Editing a minibinder against a Zunongwangia lipocalin-like protein

The target is a lipocalin-like domain-containing protein from Zunongwangia.

Target sequence: MKKLFLMPMLLVCFLVSSCGSDDDNDPKVSNNLSGTWEVSDVYYEGDANIGEMNYQFIGQSVSFDDYIFVFNNDGTFTSSGAYTAELTMIMNGQEYTIEEAVPYSSVSGNYSIVEDILYFETASEEQEVEIIELSSNRMILNVSGSAALTGGLEGIANVDVMEITLQKQ

Starting binder: MHFDFSNSKEVAKELKKEIKKLAKKIKKIVKEIKKKGKDEFSDEELQVVIDFHRLLLWYINVRAFNAGGSQ

Structure prediction before any mutation:
């Protein structure tokens, strides 16, 4: 299996174990992640190159339909829901703006945290995202550092920035 | 085309396939527009670009939460 990720899992467990789930005063950070989080903002920037046409795109969430993440104390997670984004495309100096629904999806798997990196593991793949902010009620994730966002579309499209803001329910 | 987002691996594969298909269509459209000396899309041609972008948006979201690897 993935031995590189065993170290982050062990490190996260070690950090949680040093505070203990039995110690109500110490594990606020681990309890802060554990729970149900509602996505309140999604933002992205990128570009596409097709047939010598270059265009930039910007995505900004405008509404949500129960887009949530549930992080469990046993290191499992689920995510489900949908949202609508305003998508701005800039093509040869012309700007087009549309609203597009991101359809319902449902995902489950395992997660772990090592320092400021949140690791996701599903049946199909693994991902790392940067934790920009994590408090008792707010989390901001930066997904743009993942090479996987446009994997298989090399030379067609690239996502430069993707940030997700979550609020704890 | 209907996408089943309950199977993230299969839907990512299907989205990628359709995105590449639409990219080929856009490549042809852009060549024709440049031959005419204009950079203006018809409504039908613009819809192809919109469809490409819709699928790209869906692909990015499936990849953001289902996969961390390349390809």
């Amino acid at each position: 299996m993935k031995k590189l990720f065993l170290m982050p899992m062990l490190l996260v467990c070690f950090l949680v174990s040093s505070c203990g789930s039995d110690d109500d005063n110490d594990p606020k950070v681990s309890n802060n992640l554990s729970g149900t989080w509602e996505v309140s903002d999604v933002y992205y920037e990128g570009d596409a190159n097709i047939g010598e046409m270059n265009y930039q795109f910007i995505g900004q969430s405008v509404s949500f339909d129960d887009y949530i993440f549930v992080f469990n104390n046993d290191g499992t997670f689920t995510s489900s829901g949908a949202y609508t984004a305003e998508l701005t495309m800039i093509m040869n100096g012309q700007e087009y703006t549309i609203e597009e629904a991101v359809p319902y999806s449902s995902v489950s798997g395992n997660y772990s945290i090592v320092e400021d990196i949140l690791y996701f593991e599903t049946a199909s793949e693994e991902q790392e995202v940067e934790i920009i902010e994590l408090s008792s009620n707010r989390m901001i994730l930066n997904v743009s550092g993942s090479a996987a966002l446009t994997g298989g579309l090399e030379g067609i499209a690239n996502v430069d920035v993707m940030e997700i803001t979550l609020q704890k329910q | 085309m209907h996408f089943d987002f309950s199977n993230s691996k299969e839907v990512a594969k299907e989205l990628k396939k359709e995105i590449k298909k639409l990219a080929k269509k856009i490549k042809k459209i852009v060549k024709e527009i440049k031959k005419k000396g204009k950079d203006e899309f018809s409504d039908e041609e613009l819809q192809v670009v919109i469809d490409f972008h819709r699928l790209l948006l869906w692909y990015i979201n499936v990849r953001a939460f289902n996969a961390g690897g390349s390809q």

All structures and binding effects here are computed predictions, not measurements.

1. Val49→Ile + Asn66→Gly is expected to enhance affinity over the starting design and becomes the incumbent. In the binder's second helix, Ile49 keeps valine's contact with target Met91 while offering a larger nonpolar surface. Loop residue 66 only grazes the target either way, though glycine allows more backbone freedom. Either edit could be responsible.

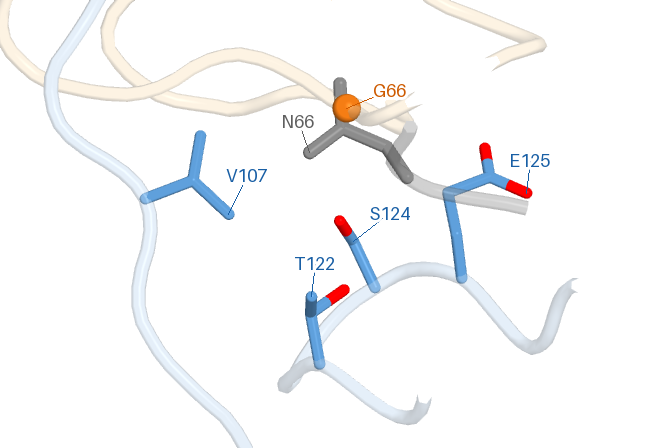
Asn66→Gly near target Val107, Thr122, Ser124 and Glu125, with the old side chain in gray, the new in orange and target residues in blue. Here and below, any dashes link polar atoms that lie close in one sampled model; the description keeps to bonds found in a majority of the models.

2. Arg63→Lys ranks level with the incumbent, which stays. In the second helix, arginine hydrogen-bonds to the backbone of target Ala148 and Gly151. Lysine gives up those bonds but forms a salt bridge with Glu125 and still rests against Leu149, so one polar arrangement may substitute for the other.

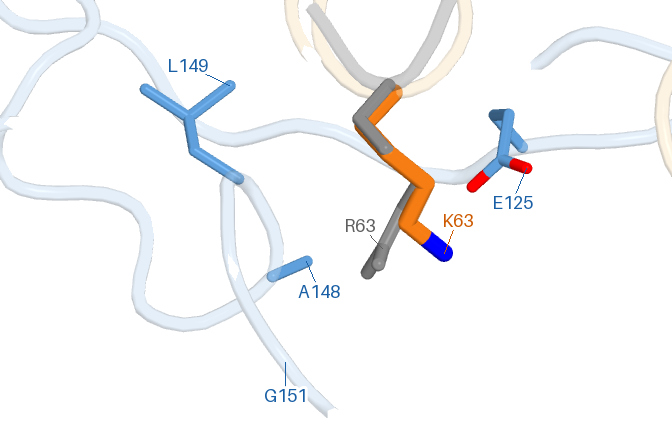
Arg63→Lys beside target Glu125, Ala148, Leu149 and Gly151.

3. Ala23→Glu + Phe52→Leu scores below the incumbent and is dropped. Glu23, in the first helix, places a charge against target Ile156, where alanine was a natural nonpolar match. Leu52, in the second helix, still touches target Ile50 but no longer reaches Ile156. This design alone cannot separate the two effects.

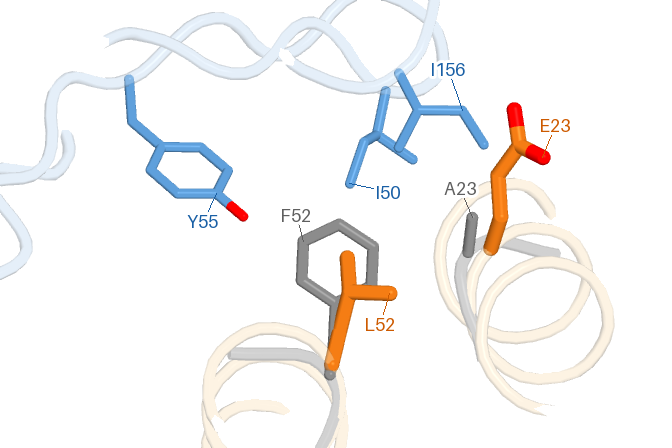
Ala23→Glu + Phe52→Leu with target Ile50, Tyr55 and Ile156.

4. Ser8→Gly leaves predicted affinity essentially unchanged and is not kept. Both residues merely brush target Ser124 from the first helix, so the serine hydroxyl seems to add little.

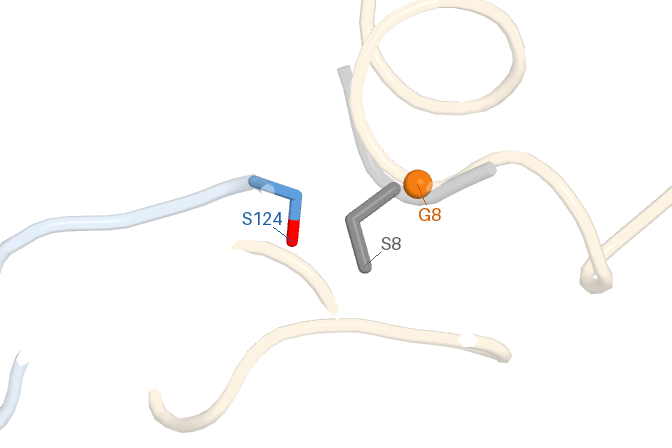
Ser8→Gly near target Ser124.

5. With Ile50→Leu + Leu57→Met, the design ties the incumbent, which remains. Both sites lie in the second helix. Binder residue 50 switches from target Ile98 to Met89, while Met57 keeps Tyr44 and trades Ala85, Glu100 and Val102 for Leu87. The nonpolar packing appears to be rearranged without net benefit.

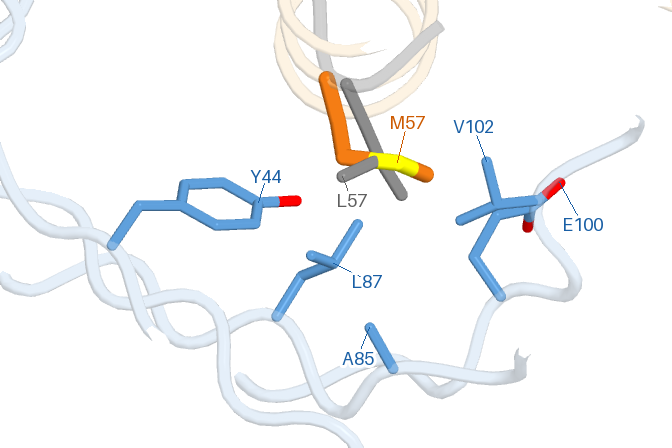
Leu57→Met among target Tyr44, Ala85, Leu87, Glu100 and Val102.

6. Lys34→Arg makes no appreciable difference to the ranking and is set aside. Either side chain reaches from the first helix to form a salt bridge with target Glu52, and arginine's extra packing there brings no evident reward.

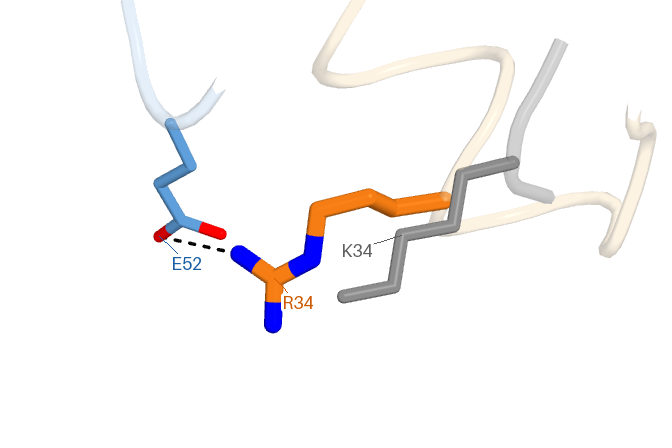
Lys34→Arg beside target Glu52.

7. Arg54→Trp + Arg63→Trp is expected to reduce affinity sharply, so the incumbent stands. In the second helix, Trp54 loses the salt bridge to target Glu100 and hardly meets the surface. Trp63 leans on Ala148 but loses Leu149 and the hydrogen bonds to the Ala148 and Gly151 backbone. Rigid, neutral rings seem poor replacements for flexible, charged donors, though each site's share of the loss is unknown.

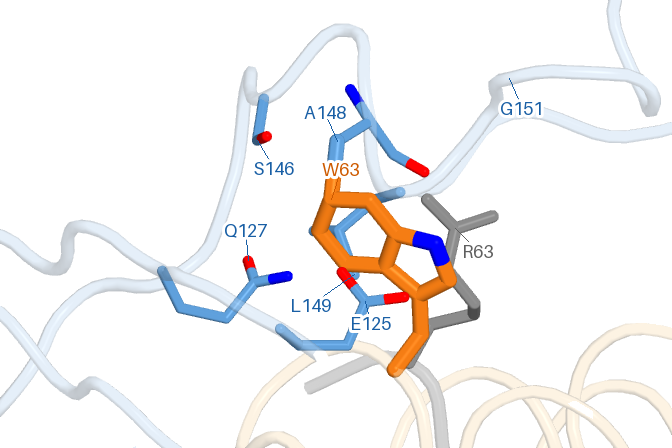
Arg63→Trp with target Glu125, Gln127, Ala148, Leu149 and Gly151.

8. Ser70→Asn scores on a par with the incumbent and is not adopted. In the binder's tail, serine only skims target Tyr104 and Ser105, and asparagine finds no lasting partner. There was apparently little to lose.

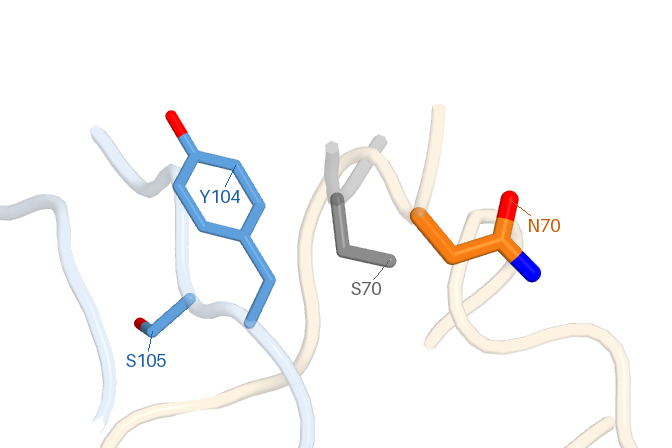
Ser70→Asn near target Tyr104 and Ser105.

9. Phe52→Leu on its own ranks about the same as the incumbent, which is retained. Leucine again holds target Ile50 and lets go of Ile156, so the aromatic ring looks dispensable. That points to Ala23→Glu, alone or in combination with leucine, as the likely problem in design 3.

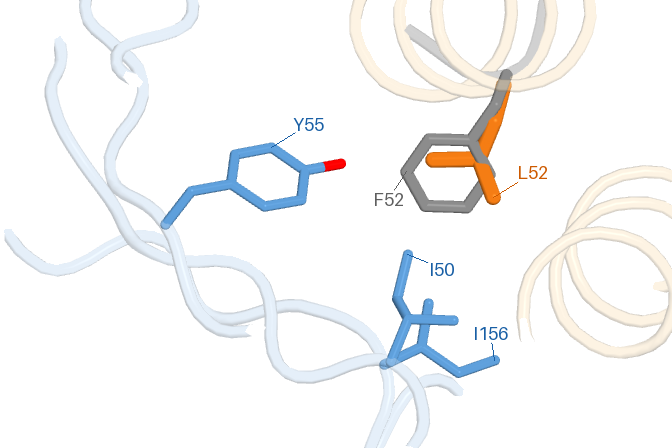
Phe52→Leu with target Ile50, Tyr55 and Ile156.

10. Asn61→Met ranks worse and is discarded. From the second helix, asparagine hydrogen-bonds to target Tyr83 and nestles against that ring and Val102. Methionine loses these interactions and contacts Met162 instead, while binder Trp58 loses its bond to the Ala101 backbone. A compact polar group probably suits the tyrosine hydroxyl better than a long greasy chain.

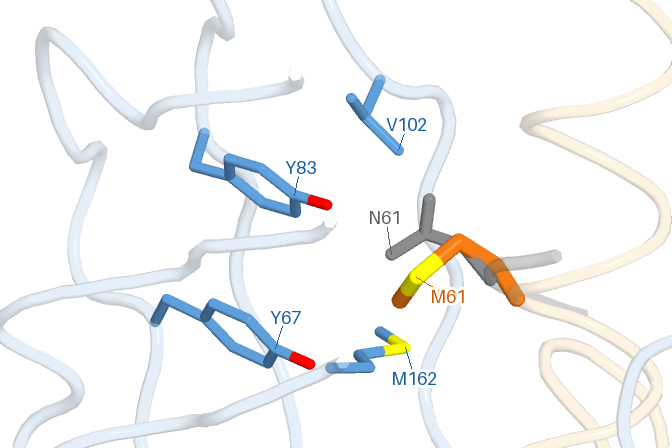
Asn61→Met among target Tyr67, Tyr83, Val102 and Met162.

11. Lys9→Arg has no clear effect on predicted affinity, and the incumbent carries on. This first-helix position lies against target Ser124 with either residue, and the swap preserves both charge and contact.

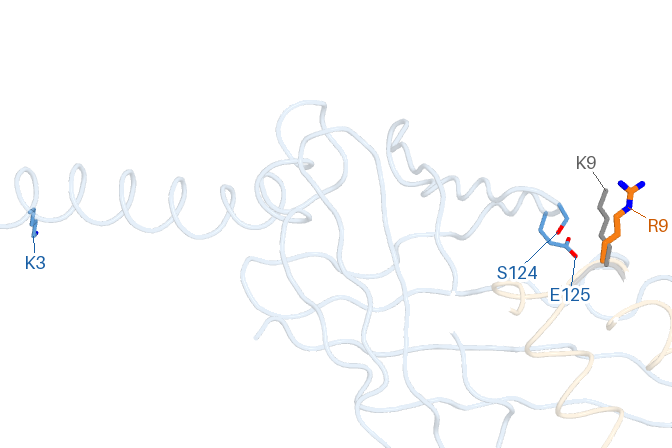
Lys9→Arg near target Lys3, Ser124 and Glu125.

12. Ile19→Glu + Ile60→Val scores far below the incumbent and is rejected. Glu19, in the first helix, gains hydrogen bonds to target Thr150 but sets a charge beside Leu153, previously met by isoleucine. The shorter Val60, in the second helix, keeps Met162 and loses Val159. The binder also shifts on the target, and its Lys16 and Lys20 lose hold of Gly152. Either edit may have disturbed the nonpolar fit, and the new hydrogen bonds do not compensate.

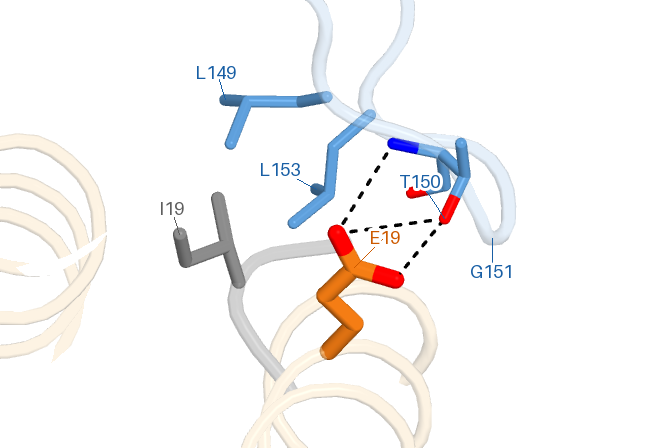
Ile19→Glu beside target Leu149, Thr150, Gly151 and Leu153.

13. For Ala64→Phe, the ranking holds steady and the incumbent is unchanged. Near the end of the second helix, alanine touches target Met162, whereas the ring reaches Gln127, Val129, Val143, Leu149 and Ile164. Meanwhile, binder Ile60 loses Met162, and Arg63 loses Leu149 and its bond to Ala148. There is room for bulk, but seemingly at the neighbors' expense.

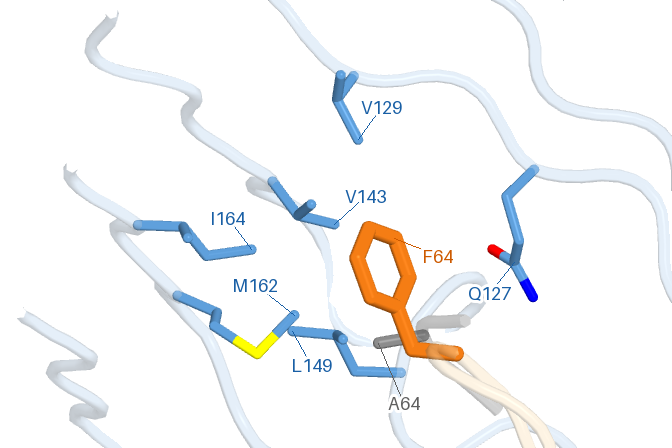
Ala64→Phe among target Gln127, Val129, Val143, Leu149, Met162 and Ile164.

14. Arg54→Lys + Arg63→Phe is expected to reduce affinity and is not carried forward. Lys54 remains positive yet fails to keep the salt bridge with target Glu100. Phe63, like tryptophan before it, loses Leu149 and cannot hydrogen-bond to the Ala148 and Gly151 backbone. Both losses are plausible causes, since neither edit is tested alone.

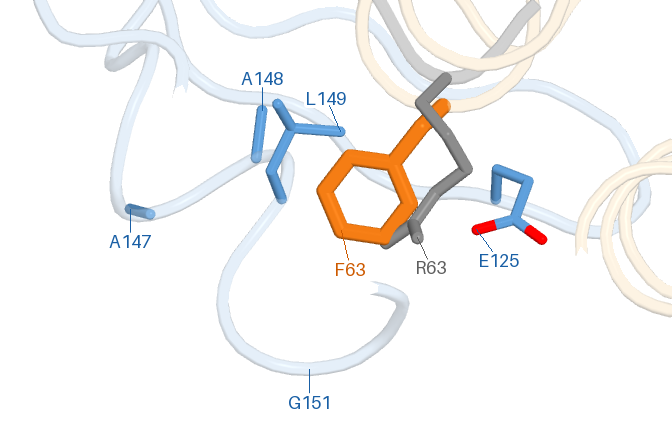
Arg63→Phe with target Glu125, Ala148, Leu149 and Gly151.

15. Arg54→Pro + Phe65→Glu ranks much worse, leaving the incumbent in place. Pro54 touches target Ile98 and Glu100 but forms no salt bridge, and proline tends to strain a helix. At that helix's end, Phe65 sat among target Phe69, Phe120 and Ile164, whereas glutamate abandons this hydrophobic patch for a hydrogen bond to Ser105. Either change could be costly.

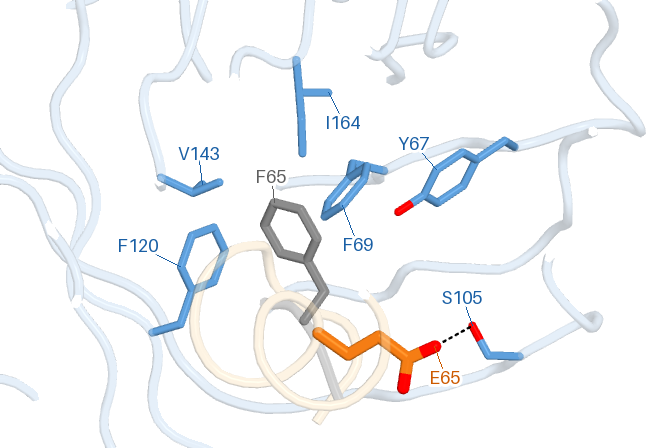
Phe65→Glu with target Phe69, Ser105, Phe120 and Ile164.

16. Leu57→His scores above the incumbent and replaces it. Histidine keeps leucine's packing against target Tyr44, Glu100 and Val102, exchanges Ala85 for Leu87, and adds a hydrogen bond to Tyr44. Binder Ile26 and Ile49 also pick up target Met53. Design 5 reached Leu87 and Met53 too, without a gain, so the likelier advantage is a ring that satisfies the tyrosine while preserving most of the original packing.

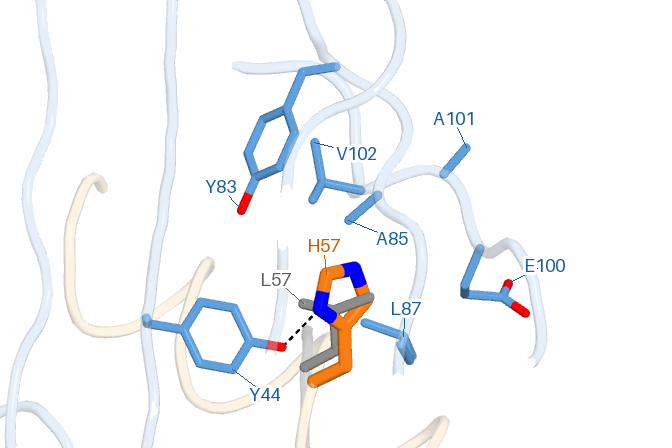
Leu57→His among target Tyr44, Ala85, Leu87, Glu100 and Val102.

The best design overall carries Val49→Ile + Asn66→Gly + Leu57→His. It ranks far better than the start, and its interface is predicted with confidence.

Final binder: MHFDFSNSKEVAKELKKEIKKLAKKIKKIVKEIKKKGKDEFSDEELQVIIDFHRLLHWYINVRAFGAGGSQ

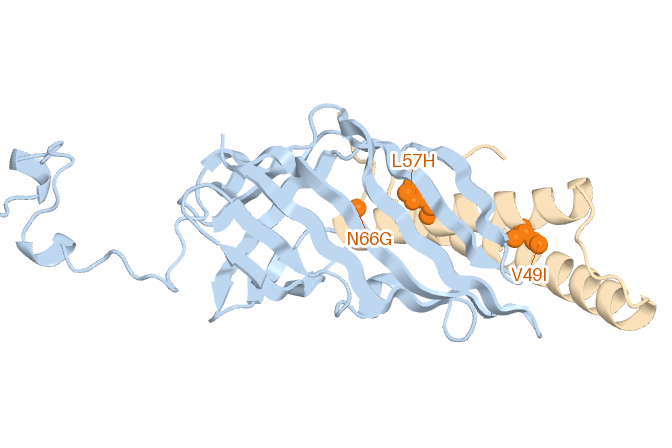
The final complex, with the target in pale blue, the binder in pale orange and side chains that differ from the start as orange spheres.

The predictions favor a binder whose second helix combines nonpolar packing with well-placed polar groups. The clearest evidence is for histidine at binder position 57 and asparagine at 61, which hydrogen-bond to target Tyr44 and Tyr83. Binder Ile49 and Gly66 are favored as a pair. The unedited His53, Leu56, Trp58 and Tyr59 also line the modelled interface, though their importance is untested.

Evidence from combined edits supports keeping binder Ile19, Ala23, Ile60 and Phe65 nonpolar, facing target Leu153, Ile156, Val159 and Phe69 respectively. It also supports Arg54 opposite target Glu100. Binder position 63 appears to want a flexible positive side chain, either arginine or lysine, while position 52 accepts phenylalanine or leucine.

The predictions argue against methionine at binder position 61 and, less directly, against glutamate at 19, 23 or 65, aromatics at 63 and replacing Arg54. Extra bulk at 64 and modest swaps at 8, 9, 34 and 70 bring no predicted gain.